# A nanobody interface on a flavobacterial methylase

A site that mixes exposed nonpolar side chains with charged ones poses a double problem: a binder must cover the former while compensating the latter for the water it displaces. Such a surface, built mostly from helices and loops, is presented by the target here, a Flavobacteriia methylase involved in ubiquinone/menaquinone biosynthesis.

The target sequence is: MNHSETFDLLGNVDIYVIDQILKGRYEHGQSILDAGCGTGRNLKWFYQNDFNIYGIDVDAQRIAVAKEIYPKASENFIVGELDNLPYEDHSFDHLLCCAVLHFAQSETHFNKMIAELFRVLKPSGTLLIRVASDIGLNDKKPFVQDGSSKEIAGFYITRSIISKISEEYPLALIEPVKTTNVQDIRVMTTLVFQKTL

The starting nanobody is: QVQLQESGGGLVQPGGSLRLSCAASGFIFSHYEMSWVRQAPGEGREWVSSILNNGKYAFYAKSVKGRFTIARDNVKNTLYLLMDSLKSDDTAVYYCAKGDLYDPGLFDSWGQGTQVTVSS

All structures and outcomes here are computed predictions, not measurements, and real binding may differ. Residues are numbered sequentially along each chain, without an antibody numbering scheme.

In the starting model, the binder's first complementarity-determining region (CDR1) meets target His3 and Phe7, CDR2 lies along the helical stretch from target Gln61 to Glu68, and CDR3 reaches a surface that includes target Ile15, Arg41 and Arg186. Each step makes two replacements in the best design so far and is judged against it.

## CDR2, CDR3 and their neighbours

The first step, Asn53Met/Tyr57Arg in CDR2, is predicted to bind more weakly than the start and is set aside. Asn53 rests against target Phe7, which methionine only grazes. Arginine keeps the contact of Tyr57 with target Val65 and exchanges its hydrogen bond to target Glu68 for a salt bridge, while binder Tyr102 leaves target Ile15. The new charge pair may be too little to offset these losses.

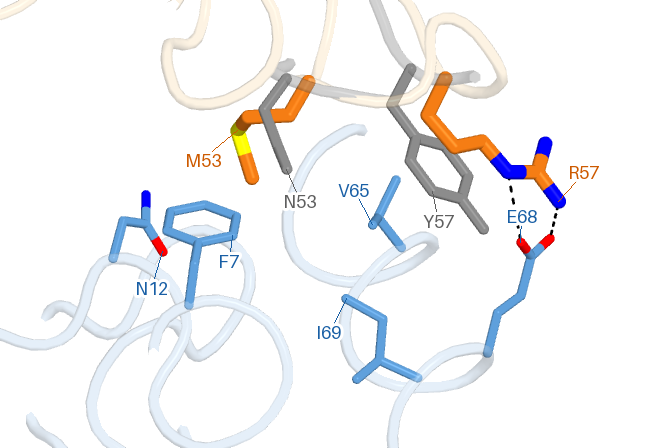
Asn53Met/Tyr57Arg, with old side chains in gray, new ones in orange, and target Phe7, Asn12, Val65, Glu68 and Ile69 in blue. In every panel, a dashed line is a polar contact in that particular model; some don't hold up in repeat predictions, and the text doesn't count them.

Gly105Lys/Phe107Leu, in CDR3, scores above the start and becomes the best design so far. Phe107 merely brushes target Ser148, whereas leucine settles against target Gly147. Lys105 adds a side chain that lies against target Arg62, despite their like charges. Binder Tyr102 also gains a backbone hydrogen bond to target Arg41, and binder Asp103 reaches target Ala99. Better seating of CDR3 plausibly outweighs the contacts lost with target His3, Phe7 and Asn12.

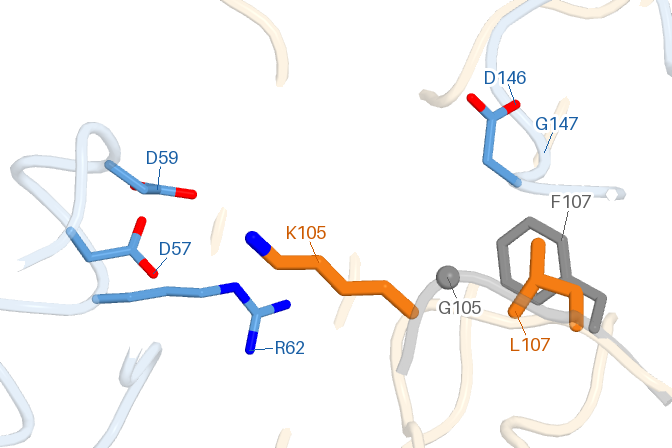
Gly105Lys/Phe107Leu near target Asp59, Arg62 and Gly147, with the old binder laid onto the new pose.

Ile28Arg/Leu107Gly ranks lower and is not kept. In CDR1, arginine turns a marginal contact with target His3 into a close one with a hydrogen bond. In CDR3, glycine gives up target Gly147, and the backbone hydrogen bond to target Arg41 passes from binder Tyr102 to Leu101. Glycine may make the loop too flexible, although the two replacements cannot be judged separately.

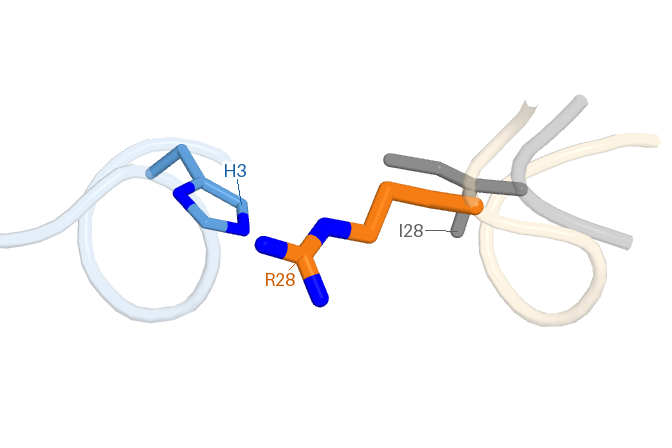
Ile28Arg beside target His3.

## CDR1 and CDR2 against the target helices

His31Tyr/Glu33Lys, in CDR1, is a far poorer predicted binder and is discarded. Tyrosine retains the histidine's contact with target Phe7 and adds a hydrogen bond to target His3. Glu33, however, forms a salt bridge with target Arg62, and lysine finds no stable partner. The pose shifts, and backbone hydrogen bonds to target Gln61 and Arg41 disappear. Reversing a charge beside an arginine is the likelier cause.

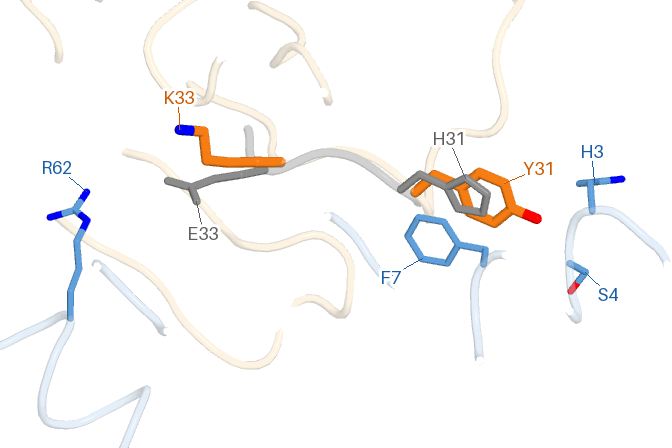
His31Tyr/Glu33Lys with target His3, Ser4, Phe7 and Arg62.

Tyr57Phe/Phe59Val scores far below the best design so far, which stands. Before the change, these two CDR2 rings cover a helical face, Tyr57 over target Val65, Glu68 and Ile69, and Phe59 over target Gln61, Arg62 and Val65. The variant cannot be placed reliably on the target, so its contacts are unknown. Losing a hydroxyl and a ring may leave that face poorly matched.

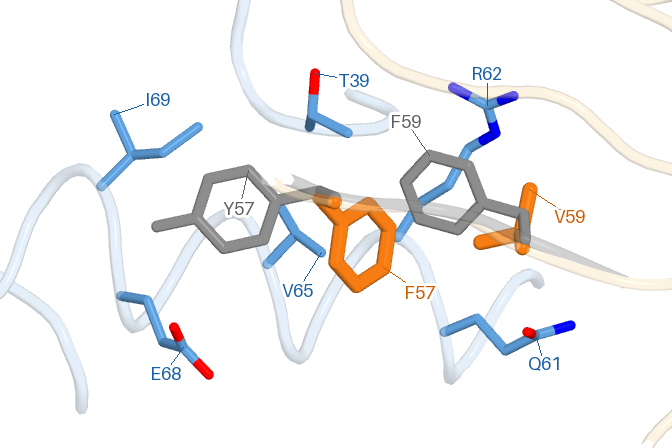
Tyr57Phe/Phe59Val laid onto the earlier design's pose, near target Gln61, Arg62, Val65 and Glu68.

At the same positions, Tyr57Pro/Phe59Arg is predicted to bind much more weakly and is dropped. Proline touches target Gln61 and Arg62, but neither new residue covers target Val65. Arg59 brings positive charge close to target Arg62, whose salt bridge with binder Glu33 is lost. Repulsion, the missing rings and proline's constraint on the backbone could all contribute.

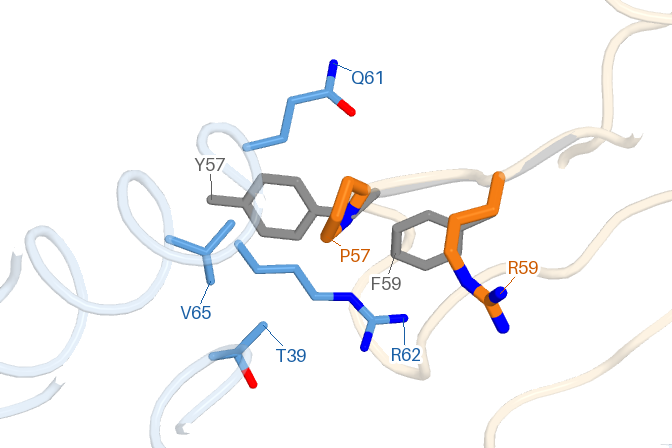
Tyr57Pro/Phe59Arg near target Thr39, Gln61, Arg62 and Val65, with the old binder laid onto the new pose.

## CDR3 around target Arg186

Tyr57Phe/Asp100Phe is predicted to be harmful and is not carried forward. Phe57 still lies on target Val65 and Glu68 but no longer reaches Ile69. In CDR3, Asp100 forms a salt bridge with target Arg186, whereas the uncharged Phe100 leans on target Arg62. A backbone hydrogen bond between binder Trp47 and target Gly147 also goes. The added nonpolar contact appears a poor exchange for these polar ones.

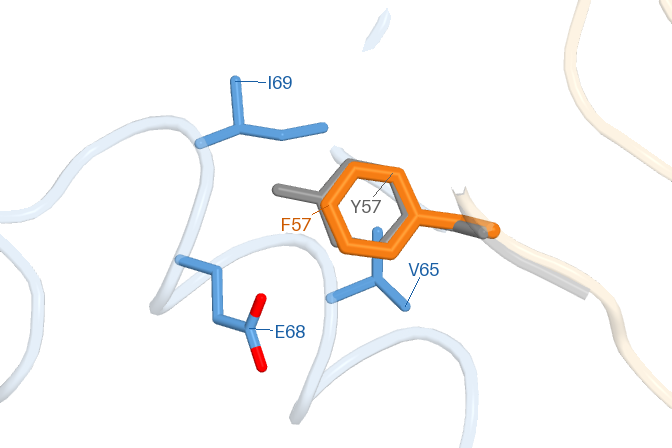
Tyr57Phe against target Val65, Glu68 and Ile69.

His31Leu/Asp100Trp ranks far lower and is also rejected. Leucine preserves the contact with target Phe7, while tryptophan abandons the salt bridge to target Arg186 and lies against target Arg41. The binder moves, and its Tyr102 loses hold of target Ile15 and Arg41. Together with the previous step, this suggests that position 100 suits a small acid better than a bulky ring.

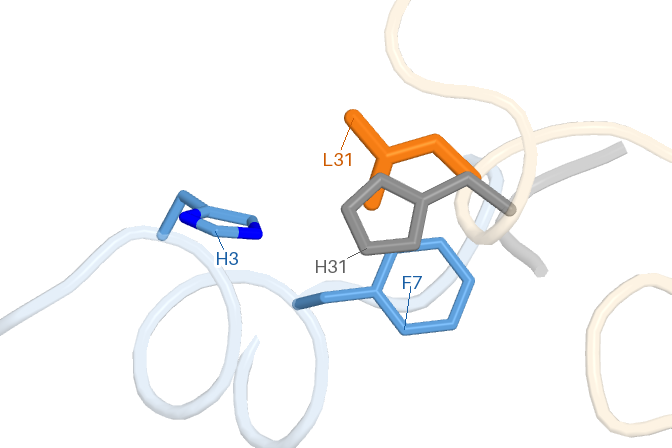
His31Leu beside target His3 and Phe7.

Phe59Tyr/Leu106Phe is a much poorer predicted binder, so neither replacement stays. Tyr59 meets target Gln61, Arg62 and Val65 just as phenylalanine does, and Phe106, like leucine, rests on target Arg186. The contacts do not explain the result.

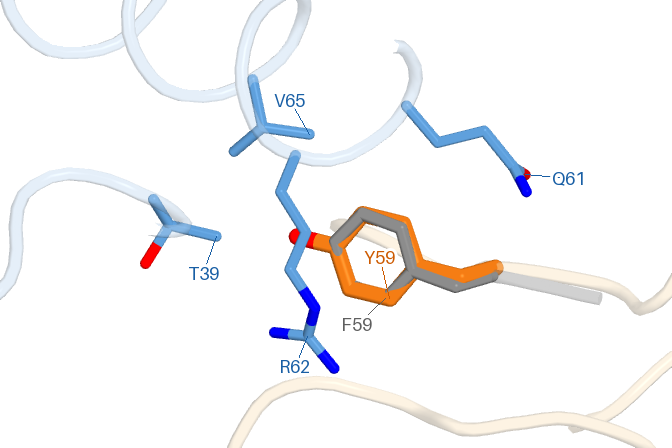
Phe59Tyr among target Thr39, Gln61, Arg62 and Val65.

Leu106Tyr/Leu107Asn is predicted to bind more tightly and becomes the best design so far. Tyrosine maintains the contact with target Arg186, asparagine lets go of target Gly147, and the charge of binder Lys105 is no longer close to that of target Arg62. Relief of that repulsion may help, as may a polar ring beside an arginine. A ring at 106 is no guarantee, however, given the preceding step.

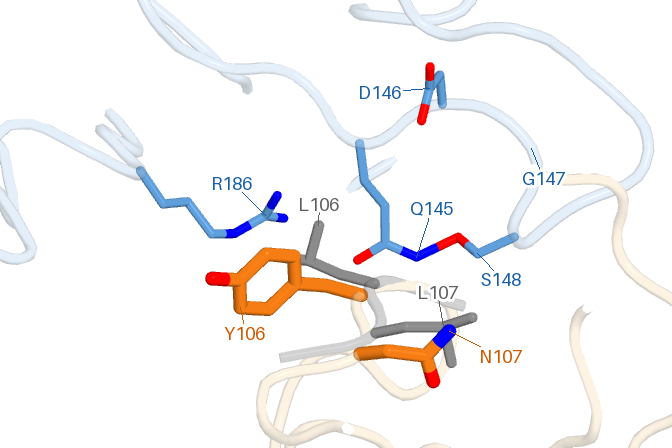
Leu106Tyr/Leu107Asn with target Arg186 and the target loop from Gln145 to Ser148.

## The surfaces around target Phe7 and Arg62

Leu52Thr/Tyr57Leu, in CDR2, scores far below this new design and is set aside. Leu52 only skims target Thr39, Arg62 and Val65, and Tyr57 lies on that same valine. The variant has no dependable modelled placement. Both side chains become smaller, so CDR2 may fit the helix less well, but there are no new contacts to confirm this.

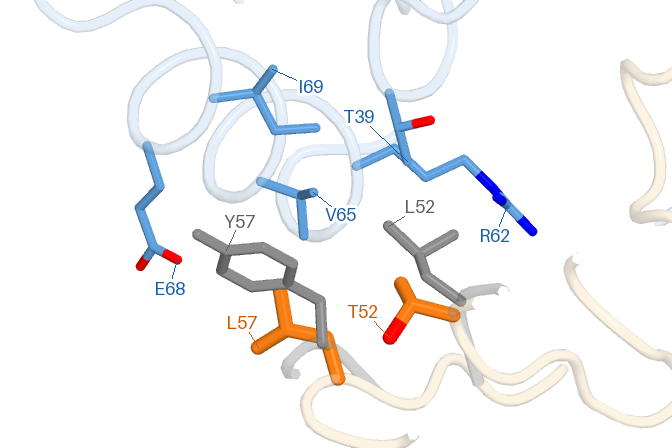
Leu52Thr/Tyr57Leu with target Thr39, Arg62, Val65, Glu68 and Ile69.

His31Trp/Asn107Leu is predicted to be harmless but brings no gain, and the best design so far is unchanged. Tryptophan spans target His3 and Phe7, where histidine meets only the latter. Neither asparagine nor leucine at binder position 107 holds a lasting contact here. Covering more of the target evidently need not raise a design's rank.

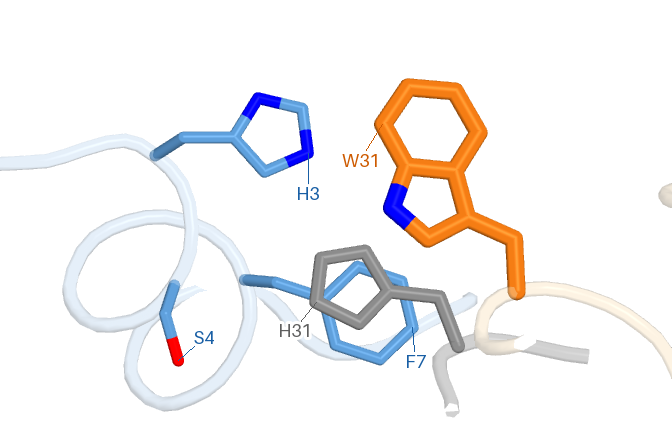
His31Trp beside target His3, Ser4 and Phe7.

His31Ile/Ser50Trp is predicted to bind far more weakly and is discarded. Isoleucine still touches target Phe7. In CDR2, the small Ser50 scarcely reaches target Arg62, whereas tryptophan presses against it. The pose shifts, breaking the salt bridge from binder Glu33 to that arginine and the backbone hydrogen bond from binder Tyr60 to target Gln61. Crowding by the large indole ring is a reasonable explanation.

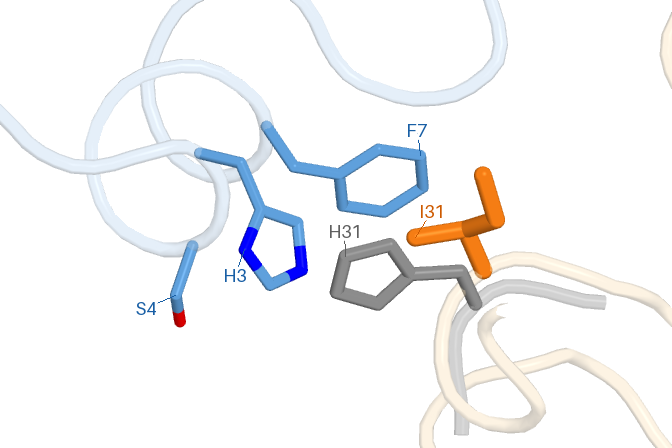
His31Ile with target His3, Ser4 and Phe7.

Leu52Ile/Leu101Phe ranks about level with the best design so far and is not adopted. Ile52 loses the faint contacts of leucine. In CDR3, Phe101 makes firmer contact than leucine with target Phe7 and Asn12, and binder Asn53 gains a hydrogen bond to the latter. Either the changes offset each other or both positions tolerate these nonpolar exchanges.

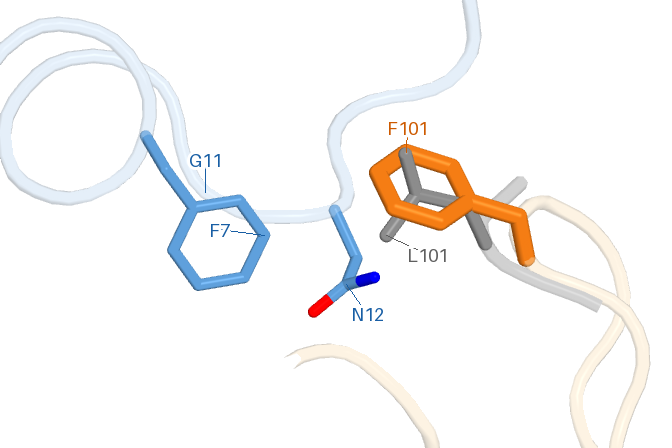
Leu101Phe near target Phe7, Gly11 and Asn12.

## The Gln61 helix and the target loops

His31Thr/Phe59Asp is predicted to be very harmful and is dropped. Threonine keeps only a glancing contact with target Phe7. Asp59 leaves the helical patch that phenylalanine covers and forms a salt bridge with target Lys150, but also approaches the like charge of the target's own Asp59. Binder Tyr60 and Pro104 lose target Gln61 and Arg41, respectively. The new ion pair seems unable to repay so much disruption.

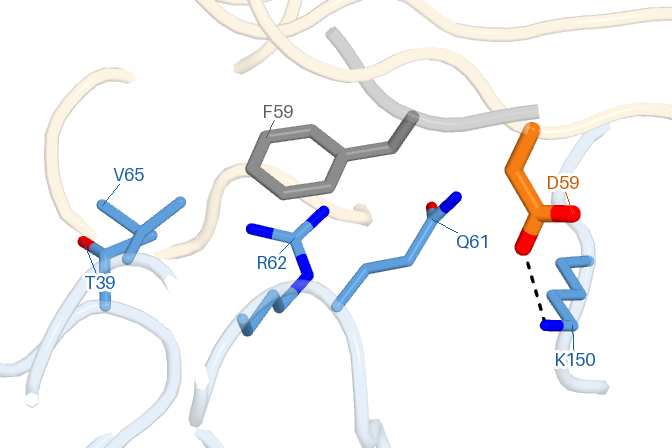
Phe59Asp with target Thr39, Gln61, Arg62, Val65 and Lys150.

Phe59Val/Asp103Ser ranks far lower and is not retained. Valine reaches target Gln61 and Arg62 but, unlike phenylalanine, misses Val65. In CDR3, serine forfeits the aspartate's salt bridge with target Arg186 and its contact with target Ala99. The pose shifts, and binder Tyr102 and Pro104 lose their contacts with target Arg41. Weakening two separate anchors at once probably accounts for the size of the fall.

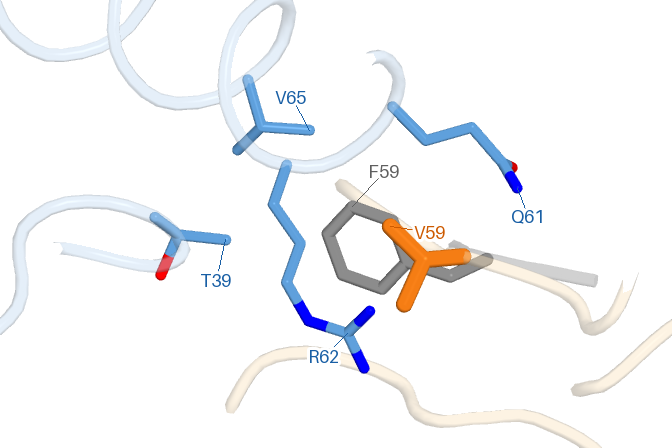
Phe59Val among target Thr39, Gln61, Arg62 and Val65.

Tyr32His/Asn107Leu is a better predicted binder and is carried forward. Position 32, in CDR1, has no persistent target contact before or after. Leu107, unlike asparagine, lies against target Gln145 and makes a backbone hydrogen bond to it, and binder Leu101 gains one to target Asn12. The same leucine brings no gain alongside His31Trp, so histidine at 32 may help indirectly, though no variant isolates its effect.

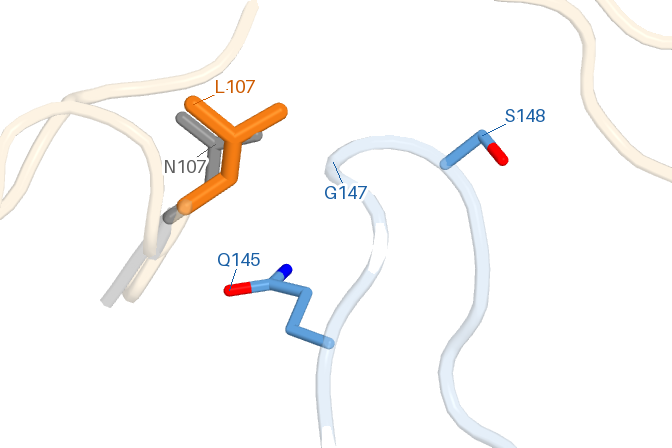
Asn107Leu beside target Gln145, Gly147 and Ser148.

## What the target asks of a binder

The best design overall carries Tyr32His/Gly105Lys/Leu106Tyr/Phe107Leu relative to the start. It ranks far higher than the starting nanobody, and its interface is predicted with confidence.

Its sequence is: QVQLQESGGGLVQPGGSLRLSCAASGFIFSHHEMSWVRQAPGEGREWVSSILNNGKYAFYAKSVKGRFTIARDNVKNTLYLLMDSLKSDDTAVYYCAKGDLYDPKYLDSWGQGTQVTVSS

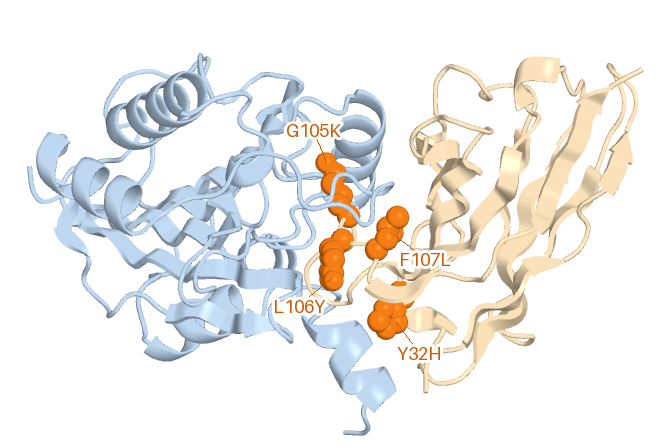
The whole final complex, with the target in pale blue, the binder in pale orange and the side chains that differ from the start as orange spheres.

Because the replacements come in pairs, preferences at single positions remain inferences. The predictions favor acidic binder residues facing the target's arginines: Glu33 for target Arg62 and Asp103 for target Arg186, along with Asp100, which pairs with that same arginine in an intermediate design. They also favor Tyr57 and Phe59 over the helix around target Val65. Every variant that alters either ring ranks lower, even when the replacement is aromatic.

In CDR3, the favored arrangement keeps Tyr102 and Pro104 against target Arg41 and combines Lys105 with Tyr106 on target Arg186 and Leu107 on target Gln145. Binder positions 31 and 101, near target Phe7, can accept a larger ring, though with no predicted gain. The changes to avoid, on these predictions, are positive charge at 33, bulky rings at 50 or 100, loss of the acid at 103, and smaller or charged side chains at 57 and 59.